Designing an antibody against a polymerase nucleotidyl transferase domain

A phenylalanine on a target helix lies between the two chains of an antibody Fv, surrounded mostly by leucine and isoleucine side chains. The target is a polymerase nucleotidyl transferase domain-containing protein from Pseudomonadota. Nothing here has been assayed; all structures and effects on binding are computed.

Target sequence: MKPSVALAANREAIRRVVESHRARNARVFGSVIHGDDTEDSDLDILIDPTPETTLFDIGAIRHELLQLLGVPVDVLTPKALPEKFRATILAEAVPV

Starting antibody: VH: QVELVQSGAEVKKPGESLKISCKGSGYGFNNYLFGWVRQAPGKGLEWMGIIDFLLSEARYSPSFQGQVTISADKSISTAYLQWSSLKASDTAMYYCATIGGDSLAITYWGQGTLVTVSS VL: DIALTQPASVSGSPGQSITISCTGTSSDIGAGNKVSWYQQHPGKAPKLMIYDVSKRPSGVSNRFSGSKSGNTASLTISGLQAEDEADYYCSSIDFSLEAIVFGGGTKLTVL

Structure prediction before any mutation:
Amino acid sequence: MKPSVALAANREAIRRVVESHRARNARVFGSVIHGDDTEDSDLDILIDPTPETTLFDIGAIRHELLQLLGVPVDVLTPKALPEKFRATILAEAVPV
Amino acid sequence: QVELVQSGAEVKKPGESLKISCKGSGYGFNNYLFGWVRQAPGKGLEWMGIIDFLLSEARYSPSFQGQVTISADKSISTAYLQWSSLKASDTAMYYCATIGGDSLAITYWGQGTLVTVSS
Amino acid sequence: DIALTQPASVSGSPGQSITISCTGTSSDIGAGNKVSWYQQHPGKAPKLMIYDVSKRPSGVSNRFSGSKSGNTASLTISGLQAEDEADYYCSSIDFSLEAIVFGGGTKLTVL
Repeated sequence: MKPSVALAANREAIRRVVESHRARNARVFGSVIHGDDTEDSDLDILIDPTPETTLFDIGAIRHELLQLLGVPVDVLTPKALPEKFRATILAEAVPV
Repeated sequence: QVELVQSGAEVKKPGESLKISCKGSGYGFNNYLFGWVRQAPGKGLEWMGIIDFLLSEARYSPSFQGQVTISADKSISTAYLQWSSLKASDTAMYYCATIGGDSLAITYWGQGTLVTVSS
Repeated sequence: DIALTQPASVSGSPGQSITISCTGTSSDIGAGNKVSWYQQHPGKAPKLMIYDVSKRPSGVSNRFSGSKSGNTASLTISGLQAEDEADYYCSSIDFSLEAIVFGGGTKLTVL
């Protein structure tokens, strides 16, 4: 299954998973928003942590989204984005 | 299934440096957090700290903050545990482990790396 | 330096049931933090037996069960067998420390 198909079928569920683990503002970036994802692509999700967000929260988001969607999911924060691409990715990211 | 393969046993002297490794493989590997667990001879399990491969962020148990370095190279799916200056009290079995799922349980364990520090 | 408290040892005869306790605080087990149990045979890596207080991973016998009341989690092993003789560790997560906390371990002897 392509990540774009999994996203389209599960937008609300993805938002609920992210928010249940003390994060917010779930967005998509990467191949899905450019329309060139394949069945081998990851779903790239960007989230905003809160001051209370832990690495355990972020790990739980990744695991639950993998189980929900059945596709590999990368969950990143703005700080974790490669510096030379950060501004571009932040500008292009689309809300889930 | 995730598989964790650790580097081999080490015999070192006090004051020497050491870096041990844990290579992961398997479906969904990048979705796990990696941790290190220490077990001194005849003693219990002690949590040392965790690293997130995608974020390149580590967190340490208070007892190990400043005592070791936890790092990763995601291009080769490998986590590391490193000492700048070993002590005899660092003699222990060291396990790498994955923390995953909504349970946040330690689901997969490496085989362990025995580190012996003696003069 | 907050630790989960387990008895140092327990024993039982083949076919009996035993329970191993794991007592924490209001900031870990008592706050609803998840509890896991690990079995470790001599010279081997630990193995996950129970997660999320009471759930079993695939491949773990239904003779192993978990429960929680207040600040105390319990592992119950029914129908004891010789291969159950091992060390057992509980664990929980302290979100404020971003750390896993292990109990001190319990040696189970099957007599």

Numbering is sequential along each chain. In the starting design, the phenylalanine, target Phe56, touches heavy-chain Leu33, Ile50, Ile99 and Leu104 and light-chain Ile93, Glu98 and Ile100. Farther along the helix, target Arg62 forms a salt bridge with heavy-chain Asp52. Each trial mutates the running best, initially this design, and is compared with it.

Trial 1 changes heavy-chain leucine 54 to tyrosine, and predicted binding goes down. Both residues at this CDR-H2 position lie against target Arg62 and Asp74, so the ring and its hydroxyl find no new partner. Meanwhile heavy-chain Leu33 loses its contact with target Leu55, suggesting that the added bulk disturbs nearby packing. The leucine stays.

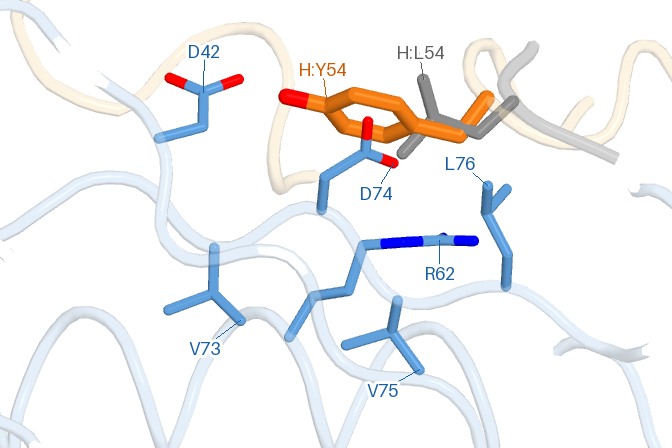
Heavy-chain leucine 54 to tyrosine near target Arg62 and Asp74, with the old side chain gray, the new one orange and target residues blue. Dashes in these pictures mark polar contacts in a single prediction; the discussion ignores those that don't recur across predictions.

For trial 2, heavy-chain glycine 101 to lysine, modelled binding suffers badly. The glycine backbone in CDR-H3 forms a hydrogen bond with target His63, whereas the lysine variant cannot be placed reliably. A loop this close to the helix may have no room for a long side chain, though the uncertain structure cannot confirm it. The glycine is retained.

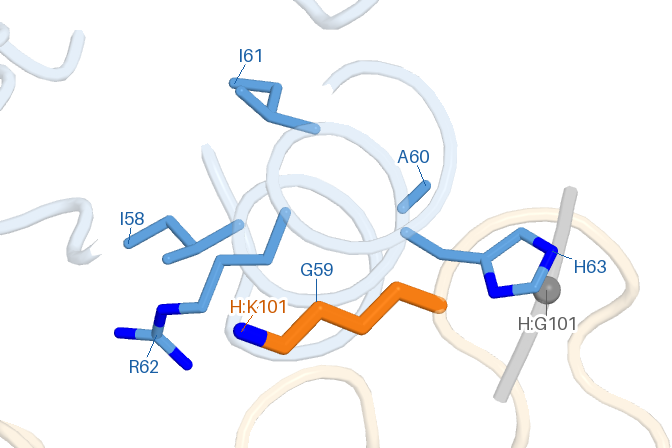
Heavy-chain glycine 101 to lysine, overlaid on the earlier design's pose, near target Gly59, Ala60 and His63.

Incorporating heavy-chain glycine 100 to lysine, in trial 3, is expected to leave affinity about the same. This CDR-H3 glycine only grazes target His63, while the lysine rests against it, and heavy-chain Asp102 no longer lies close to the like charge of target Glu64. These apparently helpful changes bring no clear net benefit, and the mutation is not kept.

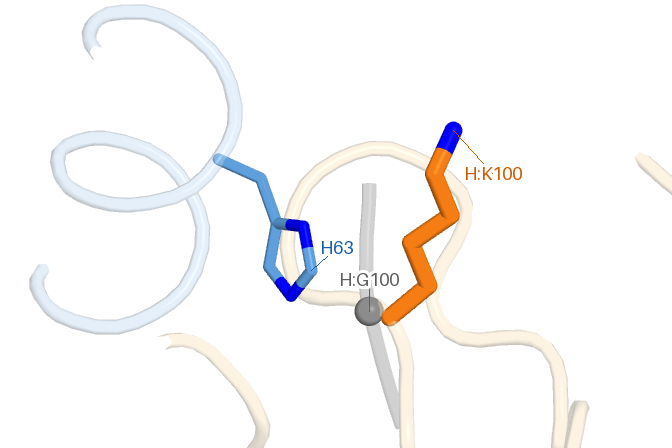
Heavy-chain glycine 100 to lysine beside target His63.

If heavy-chain leucine 55 is changed to lysine, as in trial 4, predicted binding falls steeply. This CDR-H2 leucine fits against target Ile58, Leu76 and Ala80, a nonpolar patch where helices and a strand meet. The variant has no dependable modelled arrangement, but placing a charge against such a surface is likely to be costly. The running best is unchanged.

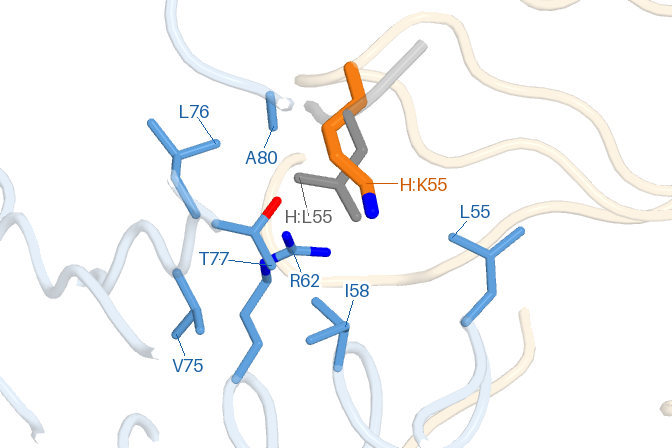
Heavy-chain leucine 55 to lysine near target Ile58, Leu76 and Ala80.

In trial 5, heavy-chain leucine 55 to valine, computed binding suffers greatly. Valine keeps the contact with target Ala80 but not those with Ile58 and Leu76, and heavy-chain Glu57 parts from target Leu55. Valine is nonpolar but shorter and branched nearer the backbone, so hydrophobicity alone seems insufficient without leucine's reach and shape. The mutation is dropped.

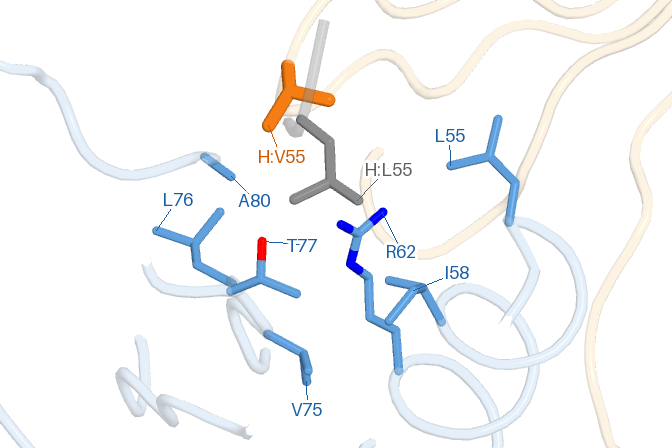
Heavy-chain leucine 55 to valine near target Ile58, Leu76 and Ala80.

Introducing heavy-chain leucine 55 to asparagine, in trial 6, is predicted to reduce affinity sharply. Asparagine branches where leucine does but ends in a polar amide, and of leucine's target partners it retains only Ala80. Taken with lysine and valine, it suggests that this position needs both reach and nonpolar character. Leucine remains.

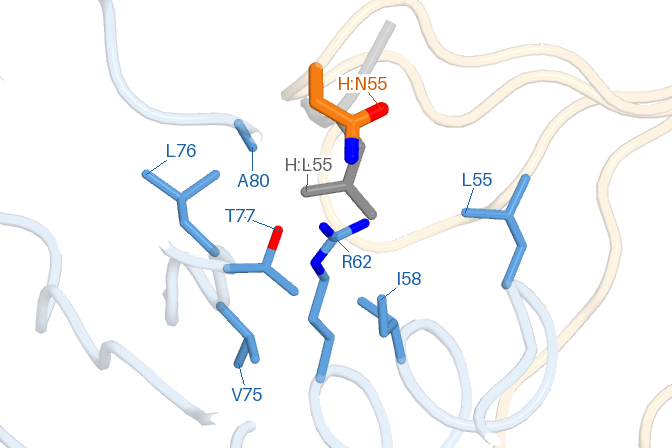
Heavy-chain leucine 55 to asparagine near target Ile58, Leu76 and Ala80.

When trial 7 changes heavy-chain asparagine 31 to arginine, predicted binding goes up. The asparagine, in CDR-H1, touches target Arg62 and forms a hydrogen bond to the backbone of target Val73. Arginine preserves both interactions, reaches target Pro72, and adds salt bridges with target Asp42 and Asp74. Its length and positive charge plausibly suit this acidic part of the site. The variant becomes the running best.

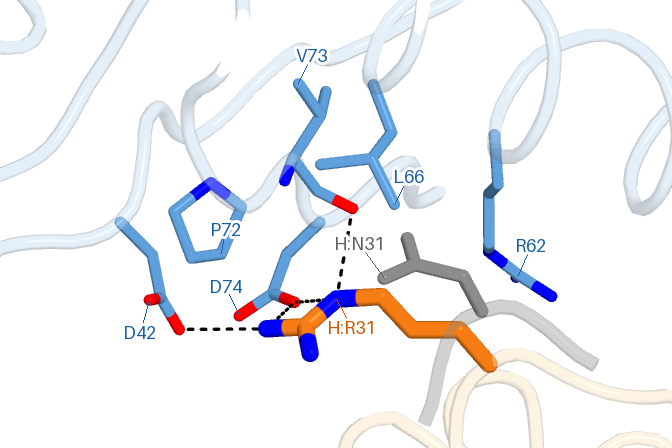
Heavy-chain asparagine 31 to arginine near target Asp42, Arg62, Pro72, Val73 and Asp74.

For trial 8, heavy-chain leucine 54 to histidine, modelled binding weakens. Histidine still meets target Arg62 but loses target Asp74. Heavy-chain Arg31 also loses its salt bridges and its hydrogen bond to target Val73, so the ring may unsettle a surface that the two loops share. The mutation is set aside.

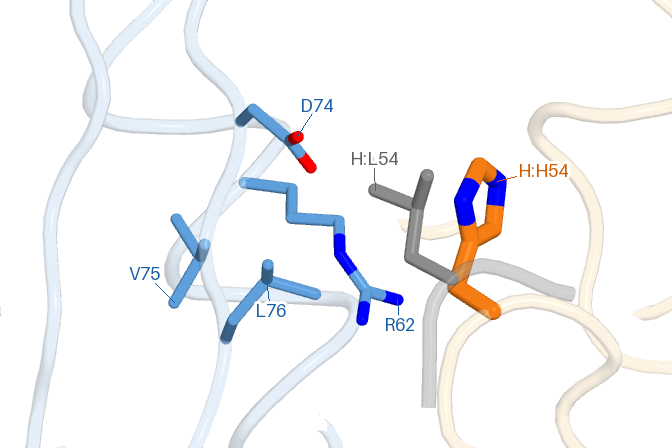
Heavy-chain leucine 54 to histidine near target Arg62, Asp74 and Leu76.

Incorporating heavy-chain isoleucine 99 to valine, in trial 9, makes little difference to computed affinity. Both side chains contact target Phe56 from CDR-H3, so the extra carbon of isoleucine appears dispensable. With no clear gain, the running best keeps isoleucine.

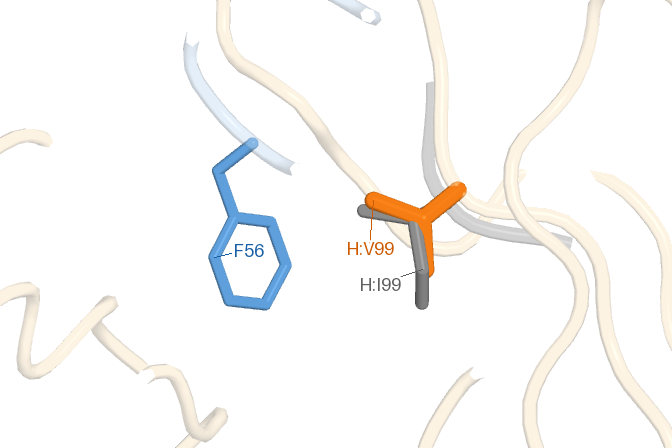
Heavy-chain isoleucine 99 to valine beside target Phe56.

If light-chain glutamate 98 is changed to tyrosine, as in trial 10, predicted binding drops a long way. The glutamate, in CDR-L3, lies against target Thr54 and Phe56 and forms a hydrogen bond to the backbone of target Leu55. Tyrosine keeps only the contact with target Thr54. Backbone amides at the start of a helix are good partners for a carboxylate, and a bulky phenol probably cannot take over that role. Glutamate stays.

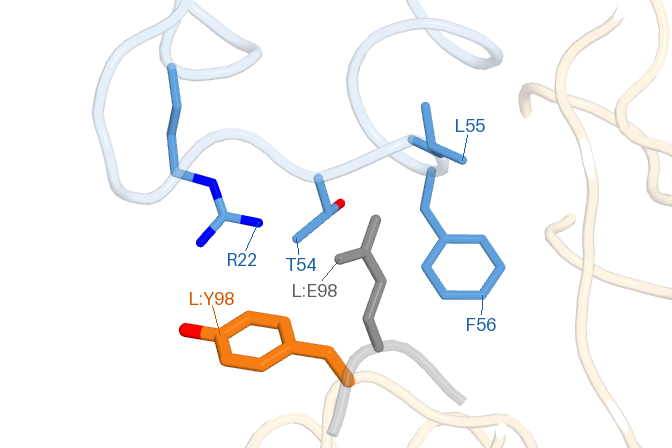
Light-chain glutamate 98 to tyrosine near target Thr54, Leu55 and Phe56.

In trial 11, heavy-chain leucine 54 to phenylalanine, computed binding suffers. Like leucine, the ring touches target Arg62 and Asp74, but heavy-chain Arg31 loses its hydrogen bond to target Val73. Tyrosine, histidine and phenylalanine differ in polarity yet all do worse, which points to ring shape as the likely difficulty. Leucine is again retained.

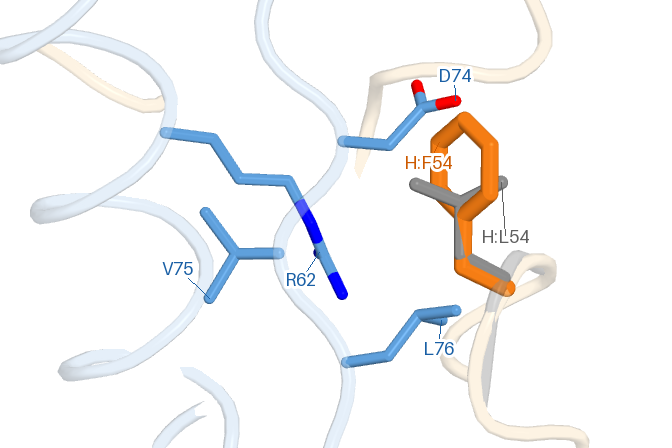
Heavy-chain leucine 54 to phenylalanine near target Arg62, Asp74 and Leu76.

Introducing heavy-chain glycine 28 to leucine, in trial 12, is predicted to boost affinity. Neither residue at this CDR-H1 position makes a lasting contact with the target. Elsewhere, heavy-chain Tyr32 now meets target Arg62 and heavy-chain Leu54 reaches target Leu76, while heavy-chain Arg31 gives up its salt bridges and its hydrogen bond to target Val73. Replacing a flexible glycine may reshape the loop, but the contacts do not show why the exchange pays. This variant, which also carries Arg31, becomes the running best.

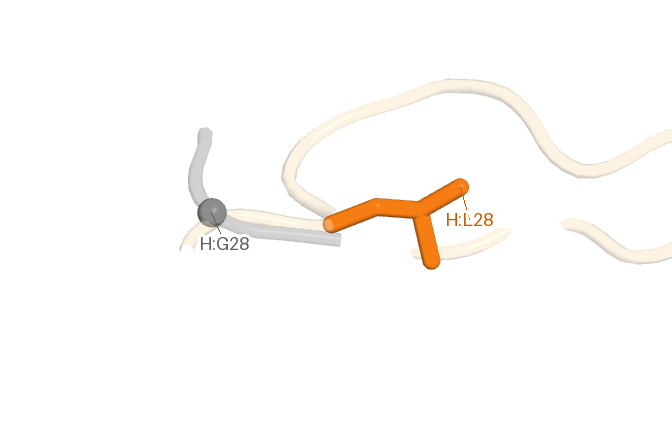
Heavy-chain glycine 28 to leucine, with no target residue close enough to be drawn.

When trial 13 changes heavy-chain aspartate 102 to serine, predicted binding goes down. In the running best this CDR-H3 aspartate rests on target His63, whereas serine touches target Glu64. Heavy-chain Arg31 recovers its salt bridges and heavy-chain Leu33 gains contact with target Phe56, but the newly acquired contacts of heavy-chain Tyr32 and Leu54 disappear. The lost packing may matter more than the restored charge pairs. Aspartate is kept.

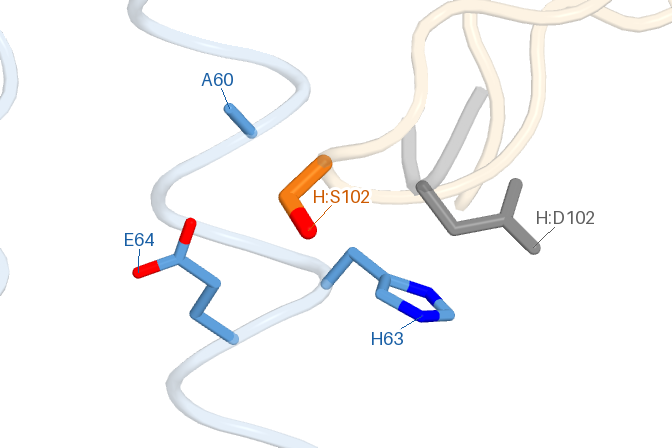
Heavy-chain aspartate 102 to serine near target Ala60, His63 and Glu64.

For trial 14, heavy-chain glutamate 57 to arginine, modelled binding suffers severely. Either CDR-H2 side chain lies against target Leu55. Heavy-chain Tyr32 loses target Arg62, although heavy-chain Arg31 regains its salt bridges and heavy-chain Leu33 meets target Phe56. These shifts hardly explain so large a loss; one possibility is that the reversed charge is unfavorable near target Lys79. The mutation is discarded.

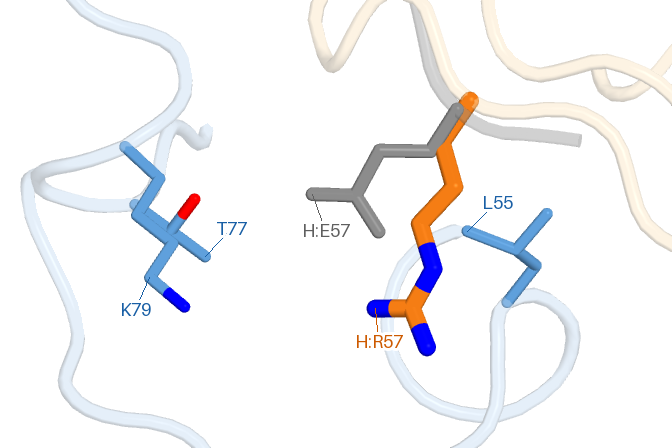
Heavy-chain glutamate 57 to arginine near target Leu55, Thr77 and Lys79.

Incorporating light-chain isoleucine 100 to methionine, in trial 15, is not expected to alter affinity appreciably. The CDR-L3 isoleucine sits against target Phe56, which methionine only brushes, while light-chain Phe95 gains contacts with target Arg22 and Thr54. The loss and the gains may offset each other, and isoleucine stays.

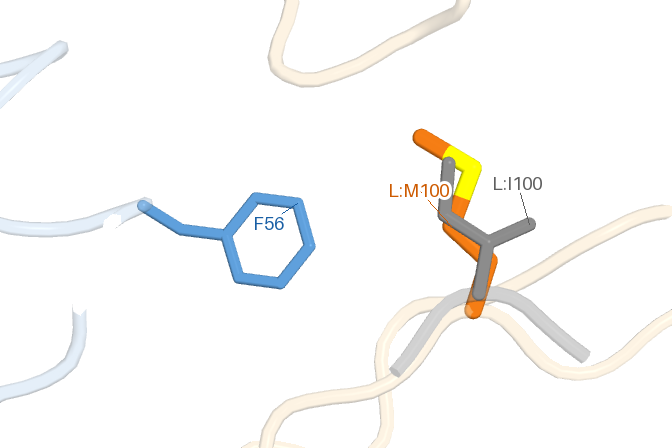
Light-chain isoleucine 100 to methionine beside target Phe56.

The overall best is the design from trial 12, combining heavy-chain asparagine 31 to arginine with heavy-chain glycine 28 to leucine. It is predicted to bind far better than the starting antibody, and its interface is modelled with confidence.

Final antibody: VH: QVELVQSGAEVKKPGESLKISCKGSGYLFNRYLFGWVRQAPGKGLEWMGIIDFLLSEARYSPSFQGQVTISADKSISTAYLQWSSLKASDTAMYYCATIGGDSLAITYWGQGTLVTVSS VL: DIALTQPASVSGSPGQSITISCTGTSSDIGAGNKVSWYQQHPGKAPKLMIYDVSKRPSGVSNRFSGSKSGNTASLTISGLQAEDEADYYCSSIDFSLEAIVFGGGTKLTVL

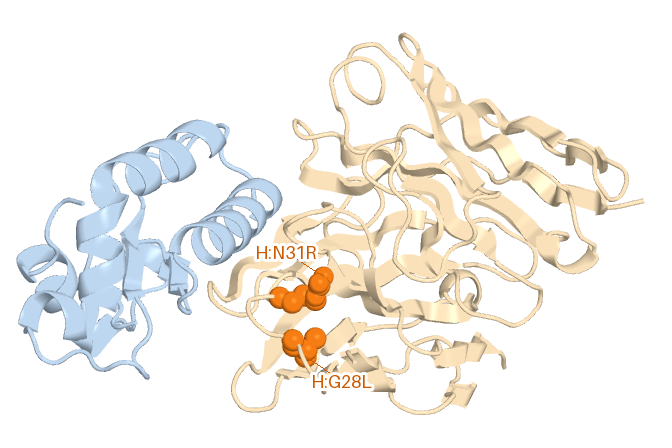
The whole final complex, with the target pale blue, the antibody pale orange, and the side chains that differ from the start as orange spheres.

Against this target, the predictions favor a nonpolar enclosure for target Phe56, supplied by heavy-chain Ile50, Ile99 and Leu104 and light-chain Ile93 and Ile100, with some latitude at heavy-chain 99 and light-chain 100. They favor leucine at heavy-chain 55 to reach target Ile58 and Leu76, and leucine at heavy-chain 54 beside target Arg62, whose salt bridge with heavy-chain Asp52 remains in the final design. Acidic side chains are preferred to the replacements tried at light-chain 98 and heavy-chain 57 and 102. In CDR-H1, the favored pairing is arginine at heavy-chain 31 with leucine at 28, even though the arginine's salt bridges do not survive the combination.

The predictions argue against rings at heavy-chain 54, shorter, polar or charged residues at heavy-chain 55, and lysine in place of heavy-chain Gly101. They also favor judging each mutation by the whole interface, since added salt bridges can accompany weaker predicted binding, and a residue with no steady target contact can strengthen it.